# Shaping an antibody Fv against a MoaD/ThiS family protein

The target, from a Candidatus Bathyarchaeota archaeon: MIMRVLFKFYGNLMNYFGEKASIEVEEGVTVQEALMKLKLVDGTPAYASIFVNTHLQMFIVFVSGKHADLNTRLKGENVEVTVLPPIMGG

The starting Fv: VH: QVHLVQSGAEVKEPGSSVTVSCKASGGSSSFYALSWVRQAPGQGLEWMGGIWFGKGLATSAQRFQGRVTFTADESTTTVYMDLSSLRSDDTAVYYCARMDFGGDDDDDYDFKFGFDSWGQGTLVTVSS VL: EIVMTQSPATLSLSSGERATLSCRASRSVNKFLAWYQQKPGQAPRLLIYDASKLGTGFSARFAGSGSGTEFTLTISSLQSEDSAIYYCQQIDFDSPLTFGQGTKVEIK

Modelled complex:
């Protein structure tokens, strides 16, 4: 079953994806698997950027307003996933 | 709704260390950002750094690097600030401040970016 | 580091007047700008978040506006209880958090 995921991004991630990005995935994929399907605004896969420039495990993830993690499985017809970098920078 | 209670005032000698605690009660969020902000007498607010409660990720402002440590005890919902090598210009009121992101209010998933809960402040006096 | 600059340093007005406070960031902080009100002997209170959204327990006489580098706090009809110091603060995810130096609002 195909579901829609709306991503909301903050911080540096907005430079790569904008404030929002929407994709369609199979129900039951993890947050990480859904993130790996994203493309940058220039159309290149985000996978290389995530591995090379960003430690995904440091981001704070919410699924439909509830704290979650990269291994959380997505279910339903539509879901919102919010991705925050650690606030307060480095 | 969330109440932050800080440890009591301290009088310290130069060169010593201080620990200020910040205990949360109320609220339902299991993850939040907690910052430490100090204010010297008659001065403005200065961000010292902070911690993600629940993840143990901490950052300090550069001027405090090497002197300040932030830790959390999840079992007691308490965050600690340890400041070492105290000097007279460390005399200030030290505040903890908390930012919750997800709300349990309605189905609104828009996040709030602002520190909406503050402790009462802890005066640390470093004798000259 | 993002430098936050507030003006004026002190704003002295009569009750009922409109107060306008400015906050400038040294580089864009998008909408991630908060305002705090602090009265003597008290902790700061979150007055405005996300540049323009009103904090809990504050009157709609307070309004925030701006984005990017220029932000404004307006008090439409100044009341005696509004006498306080007001701080802006940026919440940038890529740099340390910083406050402006504050604007003191006084009632003549």

Residues marked HC or LC belong to the antibody's heavy or light chain, and unmarked residues belong to the target. Numbering is sequential along each chain. All structures and binding effects were computed, and none was measured.

The site combined a largely hydrophobic strand surface (Y10, I60, F62, T82, L84) with a C-terminal loop (P85 to G89). Around these lay K8, E80, H67 and the helical residues N12, M14, N15 and M58. Each round was compared with the parent sequence, meaning the best design up to that point.

## Round 1: HC F113Y

HC F113, in CDR-H3, packed against Y10, L84 and I87. The substitution F113Y appeared to impair predicted binding. The variant could not be placed reliably on the target, but the added hydroxyl may have been costly to bury in such nonpolar surroundings.

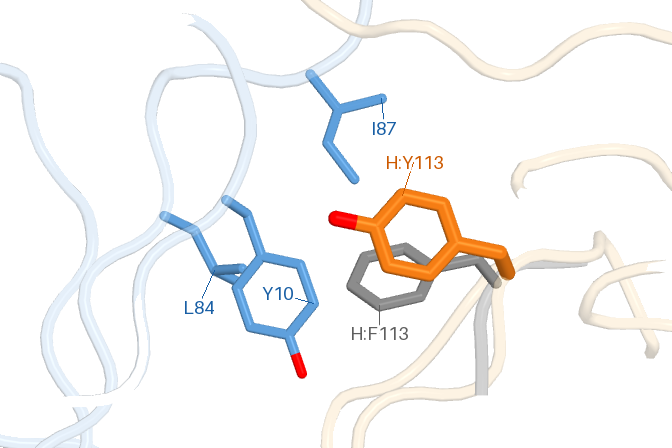
HC F113Y overlaid on the parent's pose near Y10, L84 and I87, with the old side chain gray, the new one orange and target residues blue. Throughout, dashed lines are the polar contacts of just the one model drawn; only those that persist from model to model count as bonds in the text.

## Round 2: HC F31D

HC F31, in CDR-H1, rested against H67. Carrying F31D, the modelled complex appeared less stable than the parent's. The aspartate touched I60 and H67 and hydrogen-bonded to H67, so contacts alone did not explain the loss. The bond may not have repaid the cost of stripping water from a carboxylate.

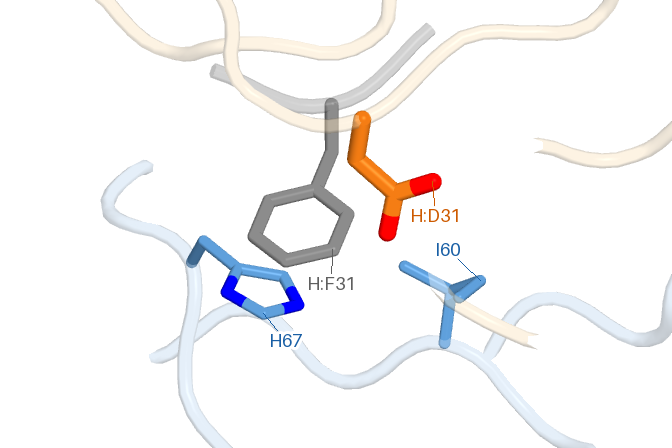
HC F31D with I60 and H67.

## Round 3: HC G50D and HC F111N

HC G50, in CDR-H2, grazed M88, while HC F111, in CDR-H3, packed against F62 and T82. For the double variant, the interface was predicted to bind far worse, and no dependable pose emerged. Either crowding a charge beside M88 or removing a ring from the strand surface could have been responsible.

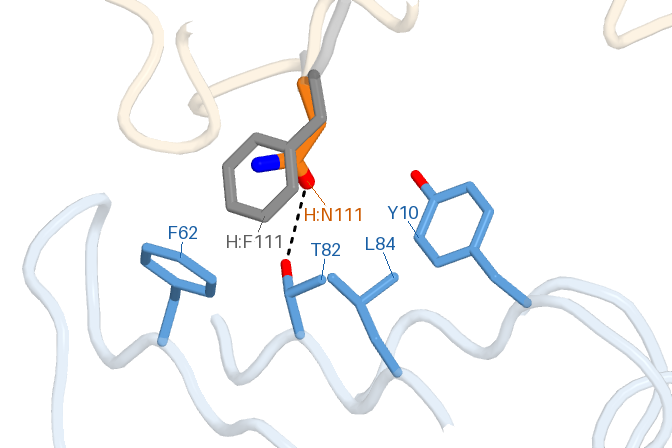
HC F111N with Y10, F62, T82 and L84.

## Round 4: HC S35A

HC S35, in CDR-H1, only brushed M88. In summary, S35A was predicted to be neutral. The alanine made no consistent target contact, suggesting that the serine hydroxyl had contributed little.

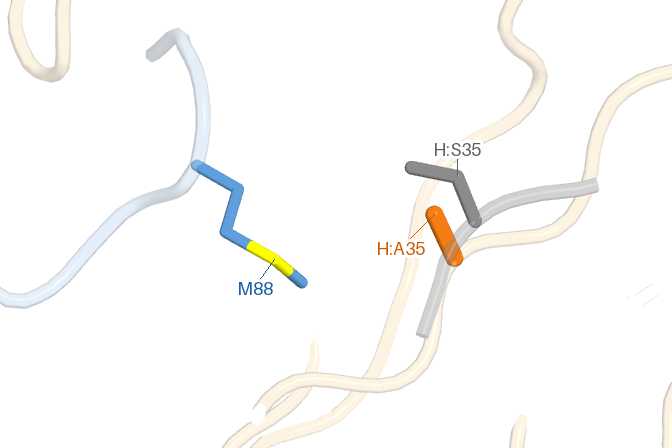
HC S35A with M88.

## Round 5: HC T59Q

HC T59, in CDR-H2, lay just within reach of M88, G89 and G90. The T59Q variant was expected to bind about as tightly as the parent. The longer glutamine packed against M88, apparently without enough benefit to matter.

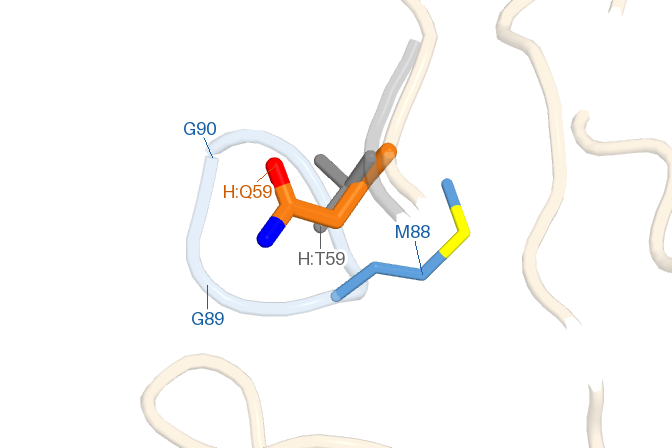
HC T59Q with M88, G89 and G90.

## Round 6: HC F31W and HC G102F

HC F31 contacted H67, and HC G102, in CDR-H3, lightly touched F62 and G65. With F31W and G102F introduced, the predicted verdict was a large impairment. No trustworthy pose was found. The added bulk may not have fitted, or CDR-H3 may have needed glycine's flexibility, but neither substitution was tested alone.

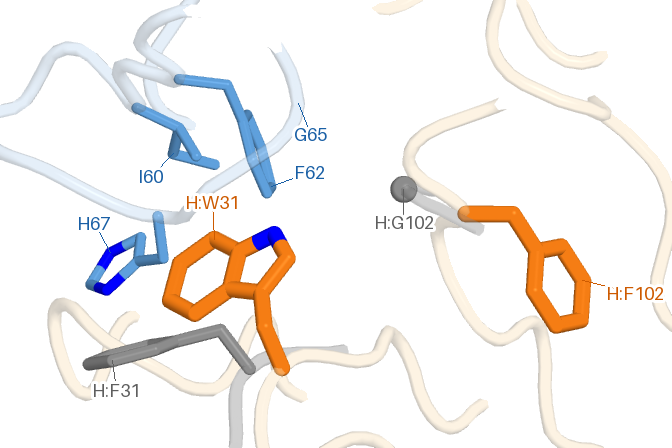
HC F31W and HC G102F with I60, F62, G65 and H67.

## Round 7: LC N30R

LC N30, in CDR-L1, made only glancing contact with M14 and E19. N30R appeared to improve predicted binding and entered the parent sequence. The arginine packed against M14 and hydrogen-bonded to N15. Its long nonpolar stem and hydrogen-bonding tip probably let it serve both neighbors at once.

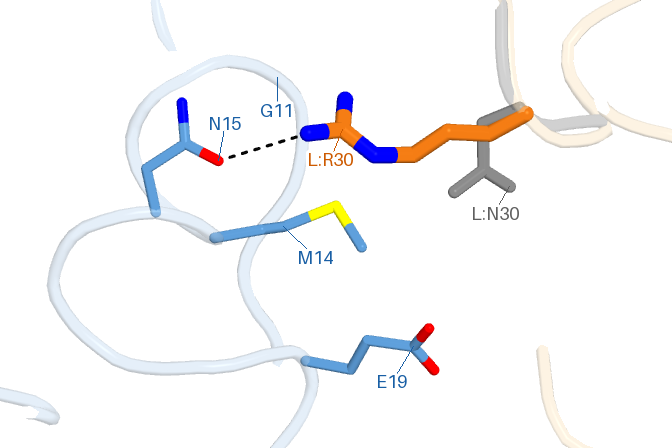
LC N30R with G11, M14, N15 and E19.

## Round 8: HC T59N and HC D110R

In the new parent, HC T59 packed against M88 and G89. HC D110, in CDR-H3, formed a salt bridge with K8 but also sat near the like-charged E80. Carrying T59N and D110R, the modelled complex appeared about as stable as the parent's, and neither was kept.

HC N59 hydrogen-bonded to the M88 backbone, while HC R110 had no lasting target contact. The lost salt bridge may have been offset by the new bond or by relief of the repulsion from E80.

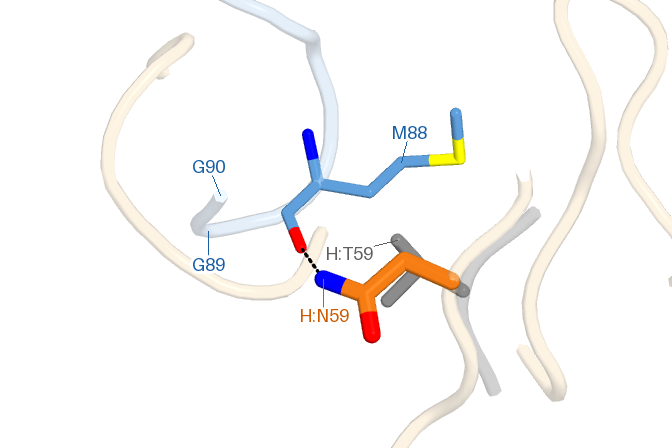
HC T59N with M88, G89 and G90.

## Round 9: LC R30K and LC F93S

LC R30 engaged M14 and N15, and LC F93, in CDR-L3, packed against L84 and P85. For the variant with R30K and F93S, the interface was predicted to bind worse. The lysine merely grazed G11, and the serine retained only P85. Both positions lost contacts, so the cost could not be assigned to either.

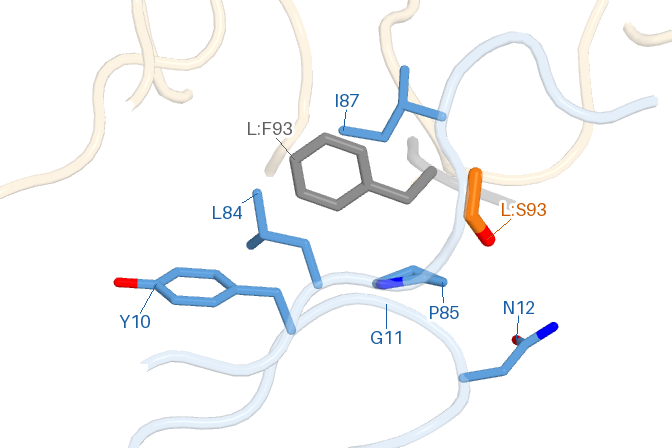
LC F93S with Y10, G11, N12, L84, P85 and I87.

## Round 10: LC R30M

The parent's LC R30 lay against M14 and hydrogen-bonded to N15. R30M amounted to a predicted setback. Methionine preserved the M14 packing but not the bond, suggesting that arginine's polar tip mattered.

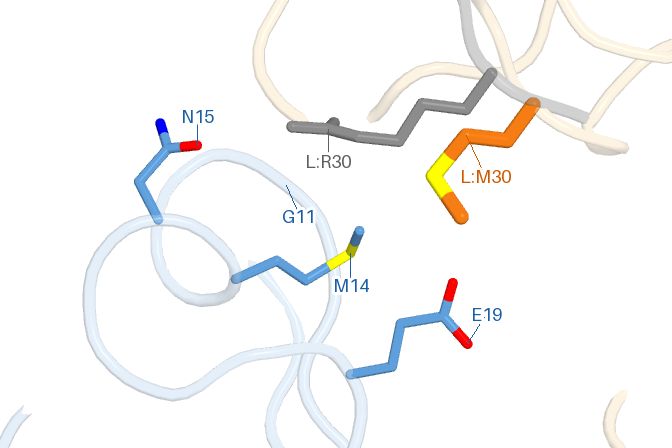
LC R30M with G11, M14, N15 and E19.

## Round 11: HC K112R

HC K112, in CDR-H3, had no steady contact with the target. The K112R variant was expected to bind about as tightly as the parent. Arginine made no steady contact either, as might be expected for an exchange that conserved charge outside the contact surface.

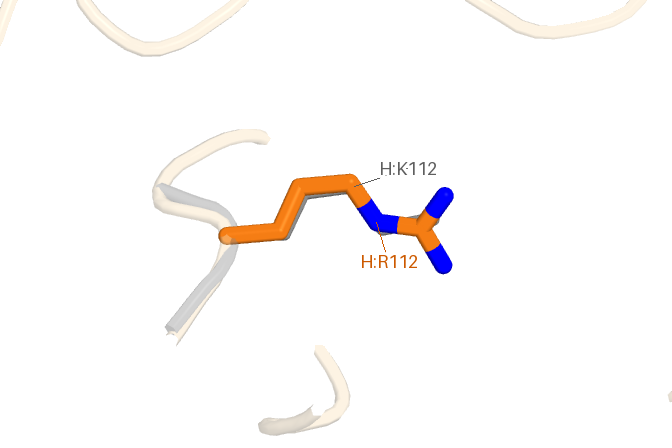
HC K112R, with no target residue close enough to draw.

## Round 12: LC R30I

LC R30 again started with its M14 packing and N15 hydrogen bond. With R30I introduced, the predicted verdict was impairment. Like methionine, isoleucine reached M14 but could not bond to N15. Hydrophobic contact alone seemed unable to match arginine.

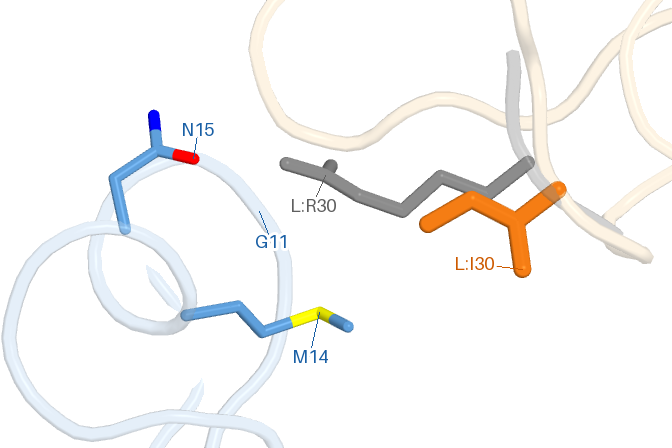
LC R30I with G11, M14 and N15.

## Round 13: HC A33F

HC A33, in CDR-H1, scarcely reached I87 and M88. A33F appeared to strengthen predicted binding and joined LC N30R in the parent sequence.

The new ring packed against I87, as LC L97 now did too. HC T59 gained a hydrogen bond to the G89 backbone, and LC F93 gained a backbone-to-backbone bond with I87, while HC W47 lost its M88 contact. The phenylalanine probably filled spare room and helped reseat the target's C-terminal loop.

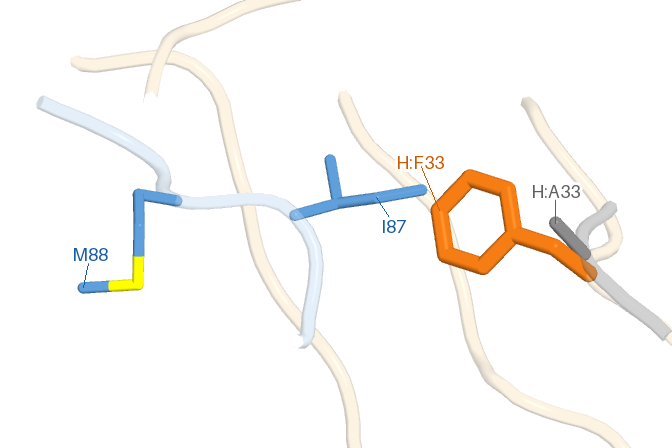
HC A33F with I87 and M88.

## Round 14: HC A58P and HC T59R

In CDR-H2, HC A58 made no regular target contact, while HC T59 now packed against I87 and hydrogen-bonded to the backbones of I87 and G89. Carrying A58P and T59R, the modelled complex appeared more stable than the parent's, and both were carried forward.

The arginine packed against P86 and I87 and kept the I87 backbone bond, though not the one to G89. The proline stayed out of steady contact but may have stiffened the loop. Their contributions could not be separated.

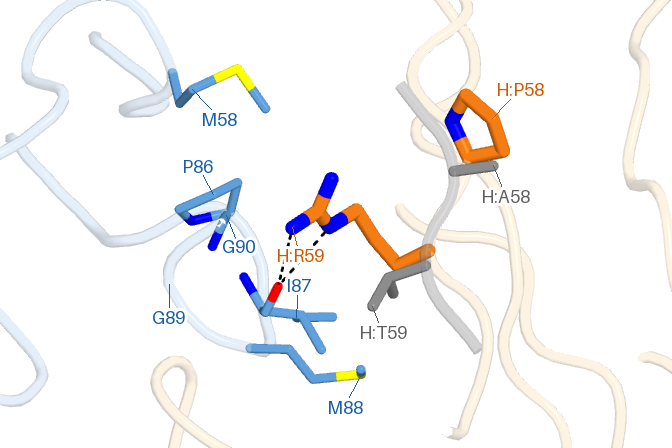
HC A58P and HC T59R with M58, P86, I87, M88, G89 and G90.

## Round 15: HC F31D

By now, HC F31 packed against I60 and F62 as well as H67. For the F31D variant of this parent, the interface was predicted to bind far worse.

The aspartate only skimmed F62, G65, K66 and H67. HC W52 lost its packing against P86 and I87 and its hydrogen bond to the P86 backbone. New contacts from HC W52 to F62, HC K55 to H67 and HC F101 to G65 suggested a shifted pose. The penalty may have exceeded that in round 2 because the ring had more hydrophobic packing to lose.

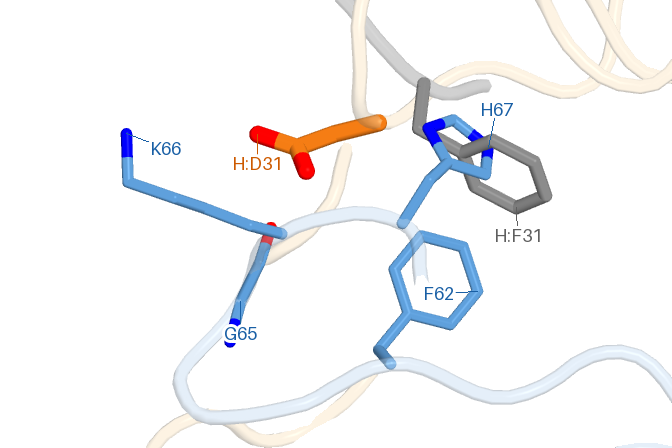
HC F31D near F62, G65, K66 and H67, with the parent overlaid on the variant's pose.

## The resulting design

The best design came from round 14 and carried LC N30R, HC A33F, HC A58P and HC T59R. It was predicted to bind far better than the starting Fv, with moderate confidence in the modelled interface.

Its sequence: VH: QVHLVQSGAEVKEPGSSVTVSCKASGGSSSFYFLSWVRQAPGQGLEWMGGIWFGKGLPRSAQRFQGRVTFTADESTTTVYMDLSSLRSDDTAVYYCARMDFGGDDDDDYDFKFGFDSWGQGTLVTVSS VL: EIVMTQSPATLSLSSGERATLSCRASRSVRKFLAWYQQKPGQAPRLLIYDASKLGTGFSARFAGSGSGTEFTLTISSLQSEDSAIYYCQQIDFDSPLTFGQGTKVEIK

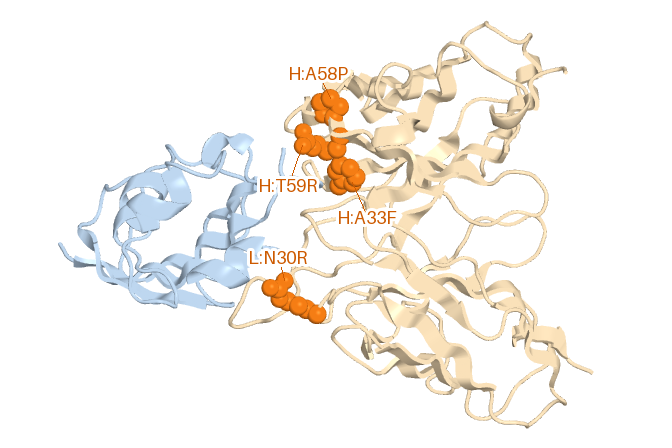
The whole final complex, with the target pale blue, the binder pale orange and side chains that differ from the start as orange spheres.

## What the target wants from a binder

The predictions favored an aromatic core: HC F31 against I60, F62 and H67, HC F101 and HC F111 against F62, and HC F113 and LC F32 against Y10. They also favored enclosing the C-terminal loop, especially I87, with HC F33, HC W52 and LC F93, supported by hydrogen bonds to the loop's backbone. Of these positions, only HC 31, 33 and 113 were tested singly.

Elsewhere, they favored long side chains that both packed and hydrogen-bonded: arginine at LC 30 for M14 and N15, and arginine at HC 59, tested only alongside proline at HC 58. Conservative changes at HC 35 and HC 112 mattered little, and the K8 salt bridge appeared dispensable in one paired test.

The predictions disfavored aspartate at HC 31, tyrosine at HC 113 and purely hydrophobic replacements for LC R30. They also counted against three pairs: HC G50D with HC F111N, HC F31W with HC G102F, and LC R30K with LC F93S.